# Fitting an antibody to a helical face of UDP-N-acetylglucosamine kinase

A tyrosine stands out from a helix of UDP-N-acetylglucosamine kinase from Lactobacillus helveticus, offering its ring amid charged and hydrophobic neighbours. This surface is our target, and our binder is an antibody Fv. Every structure and binding effect here is a model's prediction, presumably reasonable but never measured.

Target: MPILYIFAGVNGAGKSTLTQSQFNKVITYKVNADEISRRNGWDWHDDSKNLSAMRIARNELQEHLERRETCSFETTLAAHAKTYMKILNYAKNKGFKLYLLYVGLSSAELAIKRVKSRVTNGGHGVTEKMIIKRYDRSLNMLYELISEFDFVSLYDNSGDSLVRIYQRIGNM

Starting design: VH: QITLKESGPTLVKPTQTLTLTCTFSGFSFATGFPLVSWIRQPPGKALEWLASIRGVDIKNYNPSLKSRLTVTKDTSKNQVVLTMTNMDPVDTATYYCARVRFGRFAYWGQGTLVTVSS VL: DIQMTQSPSSLSTSVGDRVTITCRASQDIYFFLAWYQQKPGKAPKLLIYDAYDLQSGVASRFSGSGSGTDFTFTISSLQPEDVATYFCQQYDDIPWTFGQGTKLEIK

Predicted complex (target, then binder):
């Protein structure tokens, strides 16, 4: 039975800890919009290029879902709800099990600190408002979508190590 | 079939505390994630969002009213409770509870009119 | 708070006519806008979400358009049962806020 793994969390949350984990070692087909942006030389502060990268990522994912190939998709979970629902519904239609692995932070303030520890080119006020809004949007999206998954693991990466705070195996 | 119904007093005196109960069916807080909101509508005026609560006890309040509002839940009874302190005649309104998905209100209770008068 | 301003406040027109109602947000809300119908003594009914997506079970004569700050709600051919108050709601940011409503009547 094919599995679609969703690795999710806002920028700075530490999704790489999960994507470099044992779960990801066995996944042949990996879809990541950030990697698409890197391959094309696109600036990830450019919202139009981020949308283009997401569209390409969705098309790549669509091919794997059509062929019923176990695959992974990395996302902030802060995009439009319709985009995620289309992906999940199509995967269910193709007989996939749906796995969610979400990495969260305890506060938007911590997300701001984590993003600021990187090289930045934006103004602080605008950047901070964007981080807060995406943090809230990602959490609300998680809460709306979590029932759509067959398997869920939620992690807290606020401290020095990744801690699993919730797990659900089976949907019914 | 998702349904919600508001219950509580229809008349309160100024300064009193209003307590309203929303009883719902067709979904459960046991999963922890469904979101229920309270909204009010003064006669002939616009709707005003008051408060929201999820089954995992995450709450949000309208900042303009936050000091007067408390929202709580009873998961086993499928209920959400709104408490609003220091009622005033301007708080006369129909009070609704609603199931929220993605920030919009797809399922509404029938509403209950609360009149605040001496 | 994001203020939502509707125009017109009331509208009287004939069965079969095209109806247009506008909603303006005080700041960019992207496409996070919904339209509701409310009949006297009844709870609101969600018609359109994400500015242009039709809620399940809603008649196809209802539509929405717009993004950013300016949004339009349209009834392509007014029916007698469409007499109601219509209003918008933004859900880009808390507090979620509503337009004041447009009362629609038939001549």
């Amino acid at each position: 039975m094919p599995i679609l793994y969703i690795f999710a969390g806002v920028n700075g949350a530490g999704k790489s800890t999960l994507t470099q984990s044992q779960f990801n070692k066995v996944i042949t087909y990996k879809v990541n919009a950030d990697e698409i942006s890197r391959r094309n030389g696109w600036d990830w502060h450019d919202d139009s290029k981020n949308l283009s990268a997401m569209r390409i990522a969705r098309n790549e994912l669509q091919e794997h879902l059509e062929r019923r190939e176990t695959c992974s998709f990395e996302t902030t979970l802060a995009a439009h709800a319709k985009t995620y629902m289309k992906i999940l519904n199509y995967a269910k239609n193709k007989g996939f099990k749906l796995y969610l692995l979400y990495v969260g932070l305890s506060s938007a303030e911590l997300a701001i600190k984590r993003v600021k520890s990187r090289v930045t080119n934006g103004g602080h006020g605008v950047t901070e408002k964007m981080i807060i809004k995406r943090y809230d949007r990602s959490l609300n999206m998680l809460y709306e979508l979590i029932s759509e998954f067959d398997f869920v693991s939620l992690y807290d990466n606020s401290g020095d190590s990744l801690v699993r705070i919730y797990q659900r195996i089976g949907n019914m | 079939q998702i349904t919600l119904k508001e219950s509580g007093p229809t008349l309160v005196k100024p300064t009193q505390t209003l307590t309203l109960t929303c009883t719902f069916s067709g979904f459960s807080f046991a999963t922890g994630f469904p979101l229920v909101s309270w909204i009010r509508q003064p006669p002939g005026k616009a709707l005003e969002w008051l408060a929201s609560i999820r089954g995992v006890d995450i709450k949000n309040y309208n900042p303009s009213l936050k000091s007067r509002l408390t929202v709580t839940k009873d998961t086993s009874k499928n209920q959400v409770v709104l408490t609003m302190t220091n009622m005033d005649p301007v708080d006369t309104a129909t009070y609704y509870c609603a199931r929220v998905r993605f920030g919009r209100f797809a399922y509404w209770g029938q509403g209950t009119l609360v009149t605040v008068s001496s | 708070d994001i203020q939502m301003t509707q125009s017109p406040s009331s509208l009287s027109t004939s069965v079969g006519d095209r109806v247009t109602i506008t909603c303006r947000a005080s700041q960019d809300i992207y496409f996070f806008l919904a339209w509701y119908q409310q009949k006297p003594g009844k709870a609101p009914k969600l018609l359109i979400y994400d500015a242009y997506d039709l809620q399940s079970g809603v008649a196809s004569r209802f539509s929405g358009s717009g993004s950013g700050t300016d949004f339009t709600f349209t009834i392509s051919s007014l029916q007698p049962e469409d007499v109601a108050t219509y209003f918008c709601q933004q859900y880009d940011d808390i507090p979620w806020t509503f337009g004041q409503g447009t009362k629609l009547e038939i001549k």

Binder residues carry the label VH or VL, and all others belong to the target. Numbering is sequential along each chain. Each variant is made from the running best and compared with it, beginning with the starting design.

## The charged helix and its surroundings

Problem: Gain, loss or no change from VL D92S, in CDR-L3?

Solution: A predicted loss. The aspartate forms salt bridges with Lys133 and Arg137, whereas serine is short and uncharged. The variant cannot be placed reliably on the target, so blaming the missing charge is an inference.

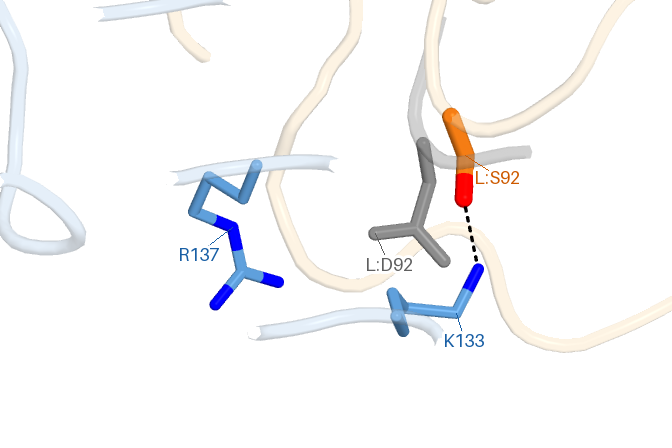
VL D92S, with the old side chain in gray, the new one in orange and the target's Lys133 and Arg137 in blue. Only one of the repeated predictions is pictured each time, with dashes for its possible hydrogen bonds; the text counts only contacts that most of the models share.

Problem: Is binding diminished in the VH R54Y variant, in CDR-H2?

Solution: Yes, the model expects it to be. Arginine hydrogen-bonds to Asn140, lies against Tyr143, our opening tyrosine, and pairs with Glu144. No dependable arrangement emerges for the variant, but a neutral ring cannot supply that salt bridge, which may explain the loss.

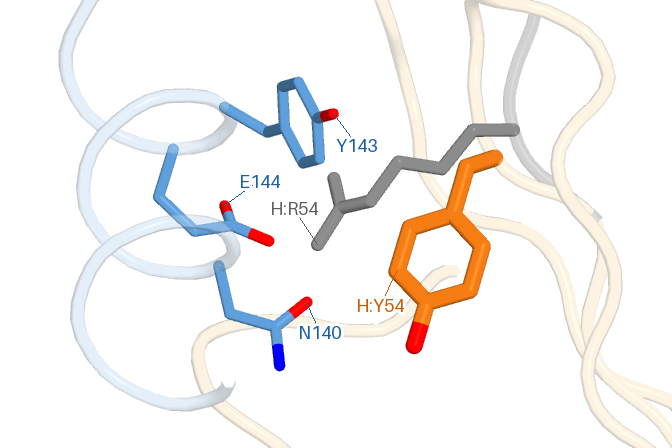
VH R54Y laid onto the earlier design's pose, with Asn140, Tyr143 and Glu144.

Problem: Compare the VL D92Q variant with the running best: which binds more tightly?

Solution: The running best, by prediction. Glutamine reaches further than serine, yet this complex is also uncertain. Both replacements are polar but neutral, suggesting that Lys133 and Arg137 favor a negative partner.

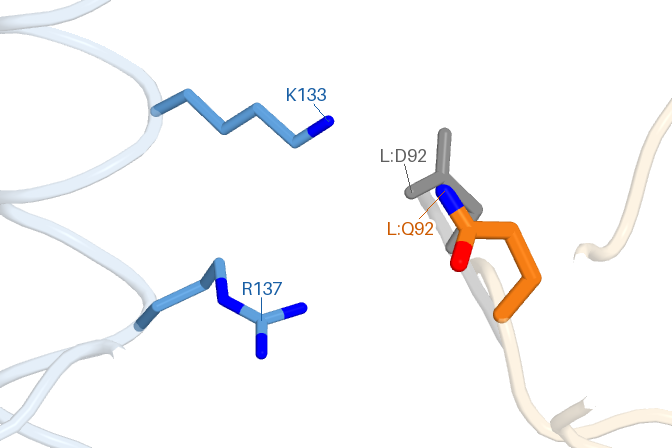
VL D92Q beside Lys133 and Arg137.

Problem: Is VH F102R, in CDR-H3, likely to harm binding?

Solution: Yes, it is predicted to be harmful. Phenylalanine nestles against Ala81, Met141, Glu144 and Leu145. The variant's placement is unresolved, but a charged group plausibly suits this largely hydrophobic patch poorly.

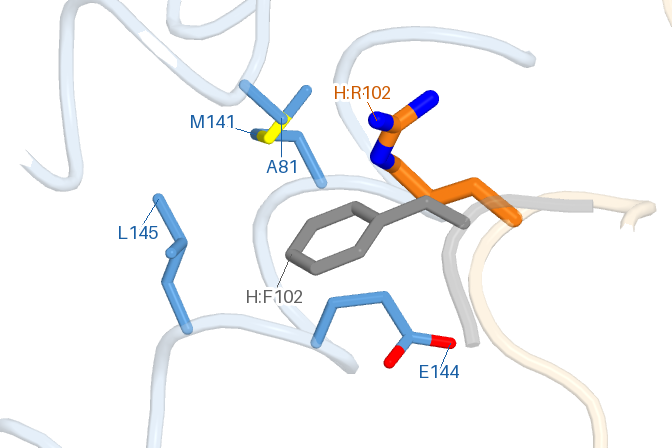
VH F102R laid onto the earlier design's pose, with Ala81, Met141, Glu144 and Leu145.

## The His80 loop

Problem: Gain, loss or no change from VL D50T, in CDR-L2?

Solution: A computed loss. The aspartate has no consistent target contact at this stage, and the variant yields no trustworthy complex, so contacts leave the result unexplained. The starting design remains the running best.

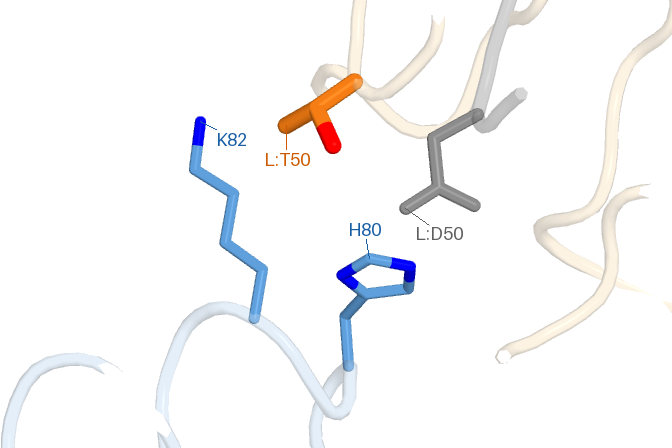
VL D50T with His80 and Lys82.

Problem: Is binding diminished in the VL F31I variant, in CDR-L1?

Solution: No; predicted binding is enhanced. Isoleucine rests against His80, as phenylalanine does. Elsewhere, VH Arg101 gains a salt bridge with Glu148 and VH Phe102 reaches Met85. Perhaps the smaller side chain lets the Fv settle more snugly. We carry VL F31I forward.

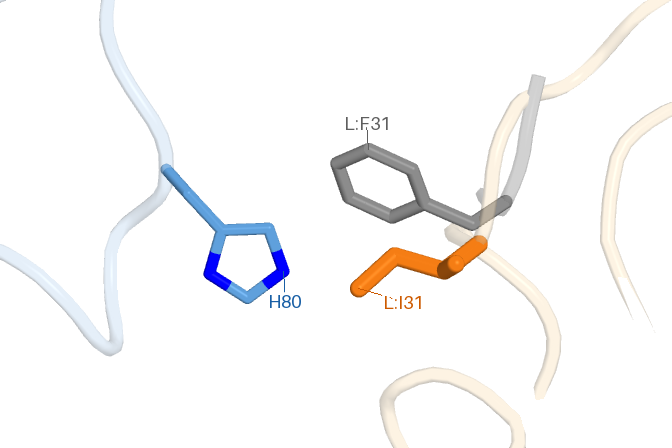
VL F31I beside His80.

## Around Tyr143

Problem: Compare the VH I58Y variant, in CDR-H2, with the running best: which binds more tightly?

Solution: The variant, according to the model. Isoleucine contacts only Tyr143. Tyrosine lies along Leu139, Asn140 and Tyr143 and hydrogen-bonds to Asp136 and Asn140. A ring tipped with a hydroxyl seems well matched to this partly greasy, partly polar stretch.

Meanwhile, VH Arg54 recovers its starting hydrogen bond to Asn140, and VL Asp92 adds a backbone hydrogen bond with Arg137, although the recent Glu148 and Met85 contacts disappear. VH I58Y joins the running best.

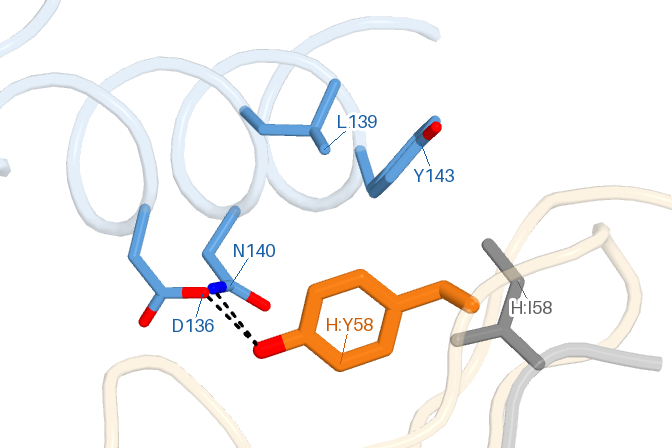
VH I58Y with Asp136, Leu139, Asn140 and Tyr143.

Problem: Is VH F33W, in CDR-H1, likely to harm binding?

Solution: No, it is expected to be neutral. Tryptophan keeps the contacts with Tyr143 and Ile146 and adds Tyr166, but VH Tyr58 loses its packing against Tyr143. These changes may cancel, and phenylalanine stays.

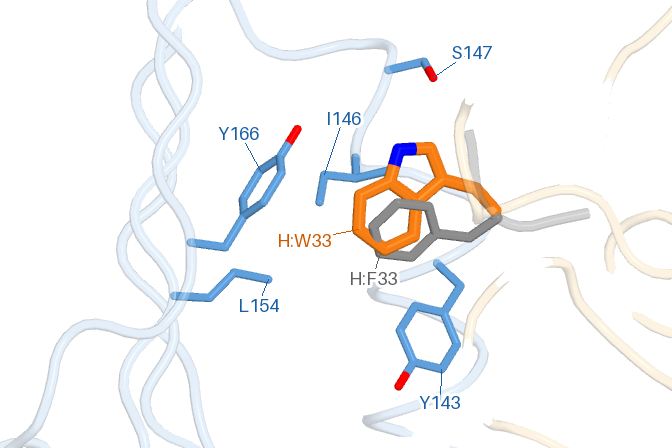
VH F33W with Tyr143, Ile146, Ser147, Leu154 and Tyr166.

Problem: Gain, loss or no change from VH V56Y, in CDR-H2?

Solution: A large predicted loss. Valine sits against Tyr143, while its replacement merely grazes Tyr166, and VH Tyr58 loses its hydrogen bond to Asp136. The ring is probably too bulky for the space valine fills.

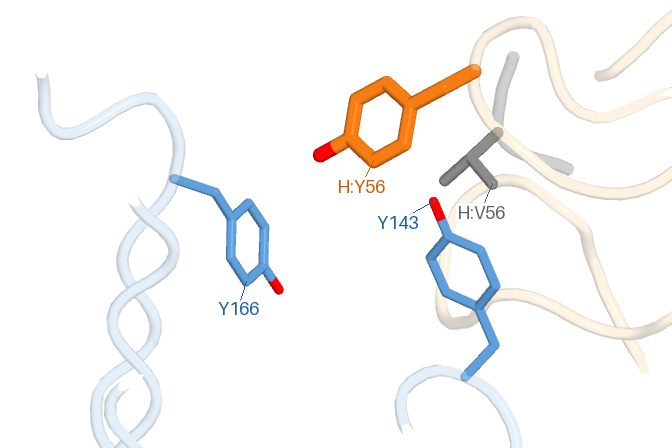
VH V56Y with Tyr143 and Tyr166.

## Across the helices

Problem: Is binding diminished in the VH F102H variant?

Solution: Yes, greatly, in the prediction. Histidine retains Ala81 and Glu144 but gives up Met141 and Leu145, and VH Tyr58 loses contact with Tyr143. A smaller, more polar ring apparently serves the hydrophobic residues poorly.

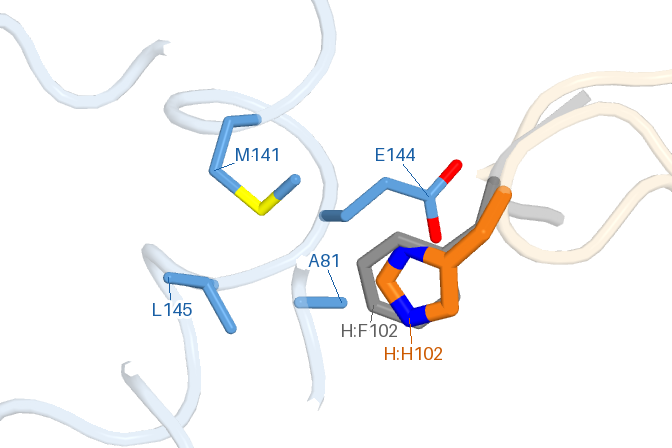
VH F102H with Ala81, Met141, Glu144 and Leu145.

Problem: Compare the VL D53E variant, in CDR-L2, with the running best: which binds more tightly?

Solution: Neither; they look equivalent in the model. Either acid pairs with Lys82, and an added hydrogen bond from VL Tyr52 to that lysine brings no clear benefit. The extra length seems tolerated, but aspartate stays.

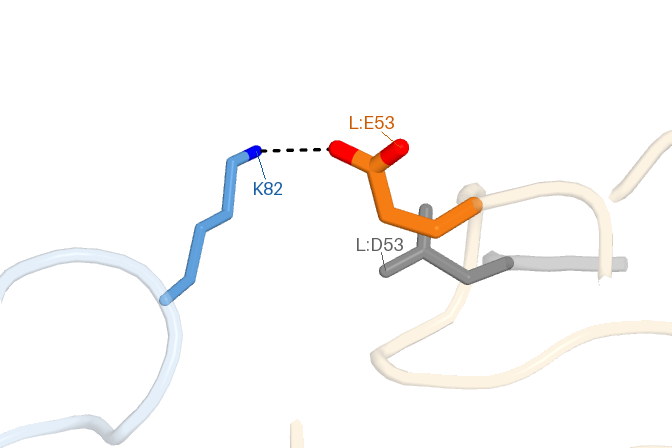
VL D53E beside Lys82.

Problem: Is VH Y58N likely to harm binding?

Solution: Yes, harm is predicted. Asparagine only brushes Tyr143, giving up the ring's packing and its hydrogen bonds to Asp136 and Asn140. The bond from VH Arg54 to Asn140 and the backbone bond between VL Asp92 and Arg137 also go, though VH Arg101 regains Glu148. Polarity without reach appears insufficient.

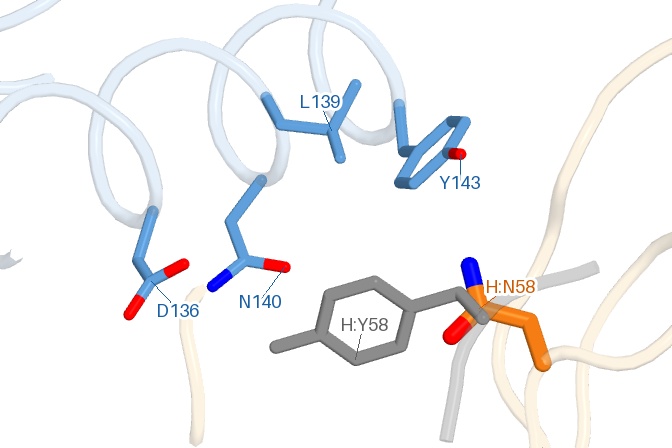
VH Y58N with Asp136, Leu139, Asn140 and Tyr143.

Problem: Gain, loss or no change from VH F102R, this time in the current running best?

Solution: A modelled loss. Now the contacts can be read: arginine, like histidine, keeps Ala81 and Glu144 but loses Met141 and Leu145. That supports a need for hydrophobic packing, though it does not explain why histidine fares worse.

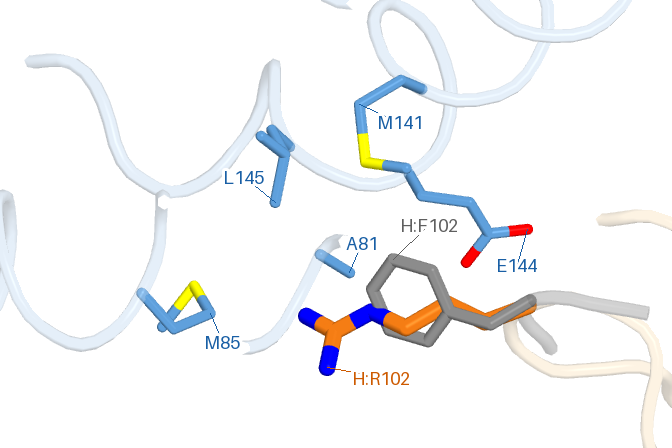
VH F102R with Ala81, Met85, Met141, Glu144 and Leu145.

## The VL rim

Problem: Is binding diminished in the VL F32A variant, in CDR-L1?

Solution: No; it is computed to improve. Phenylalanine leans on His80 and Arg137, while alanine scarcely reaches His80. Yet VL Tyr30 now meets His80, VH Arg101 pairs with Glu148, and VH Phe102 regains Met85. As at VL position 31, removing bulk may let other residues seat better. We carry VL F32A forward.

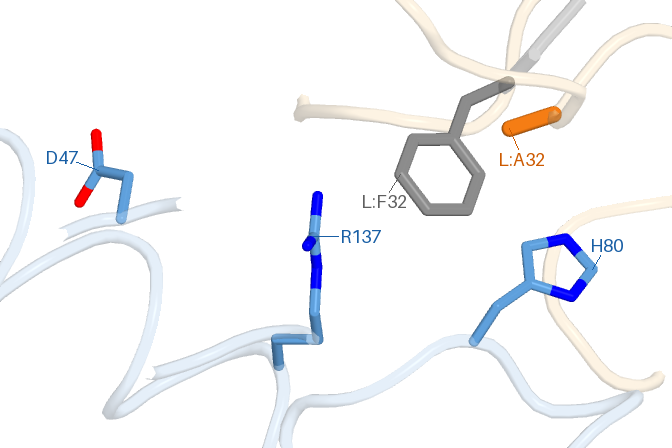
VL F32A with the target's Asp47, His80 and Arg137.

Problem: Compare the VL Y30T variant, also in CDR-L1, with the running best: which binds more tightly?

Solution: Neither has a predicted edge. Threonine makes only glancing contact with His80, so the tyrosine's fuller packing probably contributes little. The running best is unchanged.

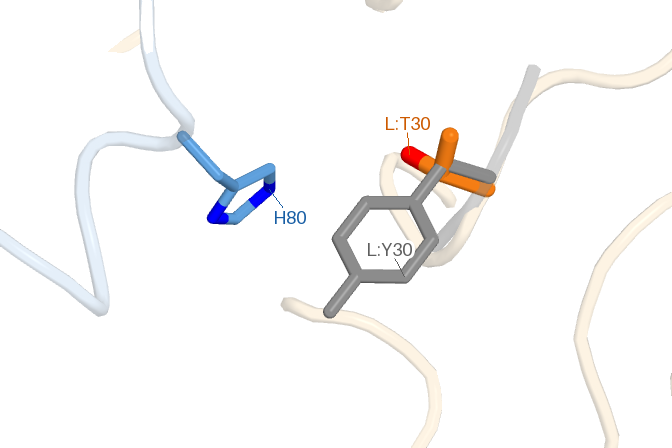
VL Y30T beside His80.

Problem: Is VL I94Y, in CDR-L3, likely to harm binding?

Solution: No, the model suggests it is neutral. Isoleucine skims Asp136 and tyrosine presses against it, but a ring beside a carboxylate may offer little without a hydrogen bond. Isoleucine stays.

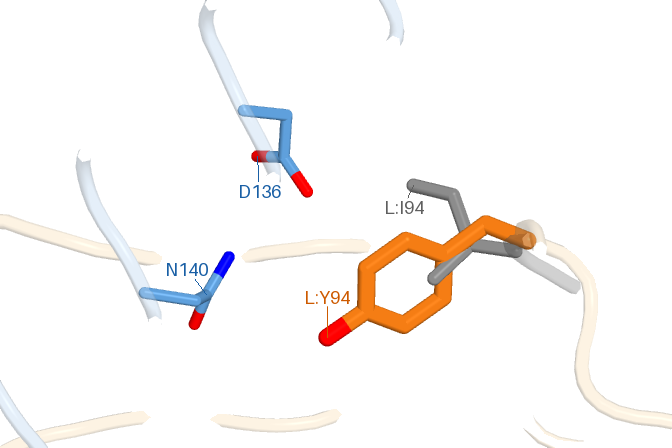
VL I94Y with Asp136 and Asn140.

Problem: Gain, loss or no change from VL Y91E, in CDR-L3?

Solution: No appreciable change is predicted. Both side chains hardly meet His80. VH Tyr58 loses its packing against Asn140, and salt bridges vanish between VH Arg101 and Glu144 and between VL Asp92 and Lys133. The contacts do not explain why this costs so little. Tyrosine stays.

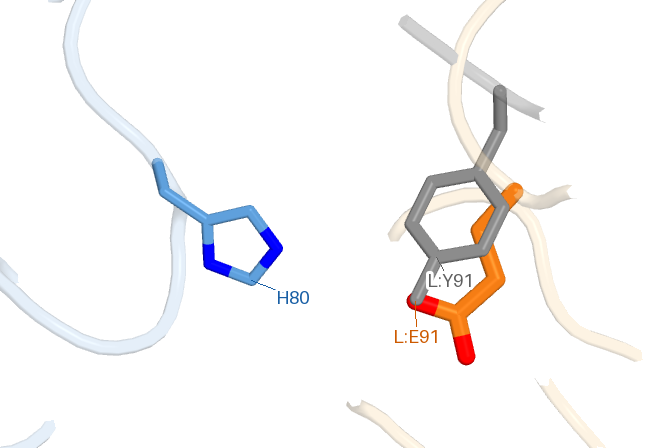
VL Y91E beside His80.

## The whole interface

The best design overall combines VH I58Y, VL F31I and VL F32A. It is predicted to bind far better than the start, with moderate confidence in the modelled interface.

Final design: VH: QITLKESGPTLVKPTQTLTLTCTFSGFSFATGFPLVSWIRQPPGKALEWLASIRGVDYKNYNPSLKSRLTVTKDTSKNQVVLTMTNMDPVDTATYYCARVRFGRFAYWGQGTLVTVSS VL: DIQMTQSPSSLSTSVGDRVTITCRASQDIYIALAWYQQKPGKAPKLLIYDAYDLQSGVASRFSGSGSGTDFTFTISSLQPEDVATYFCQQYDDIPWTFGQGTKLEIK

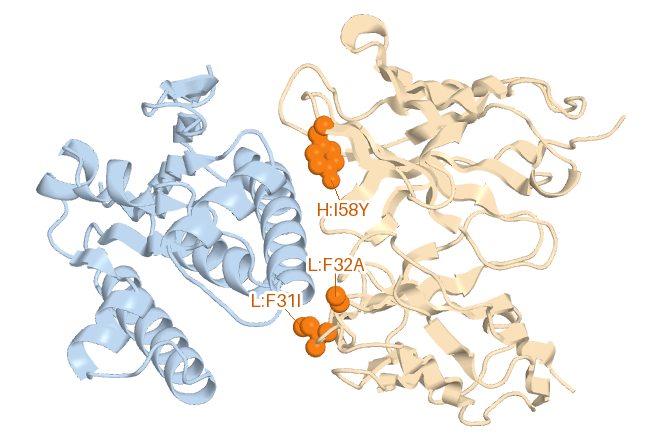
The final complex, with the target in pale blue, the binder in pale orange and the side chains that differ from the start as orange spheres.

What, then, does this target want? In VH, the predictions favor a hydrophobic ring at position 102, against Met141 and Leu145, and a tyrosine at 58 that packs along the helix while bonding to Asp136 and Asn140. Around Tyr143, they favor the charged VH Arg54 and compact VH Val56, and accept either phenylalanine or tryptophan at VH 33. VH Arg101 pairs with Glu144 and Glu148, though no mutation tests it.

In VL, they favor aspartate at 92, facing Lys133 and Arg137, and at 50, which hydrogen-bonds to His80 in the final model. Either acid serves at VL 53, opposite Lys82. Near His80, the smaller VL Ile31 and VL Ala32 are preferred, while VL positions 30, 91 and 94 tolerate the replacements tried.

The predictions argue against neutral replacements for VH Arg54, VL Asp50 or VL Asp92, polar side chains at VH 102, and bulky rings at VH 56, VL 31 or VL 32.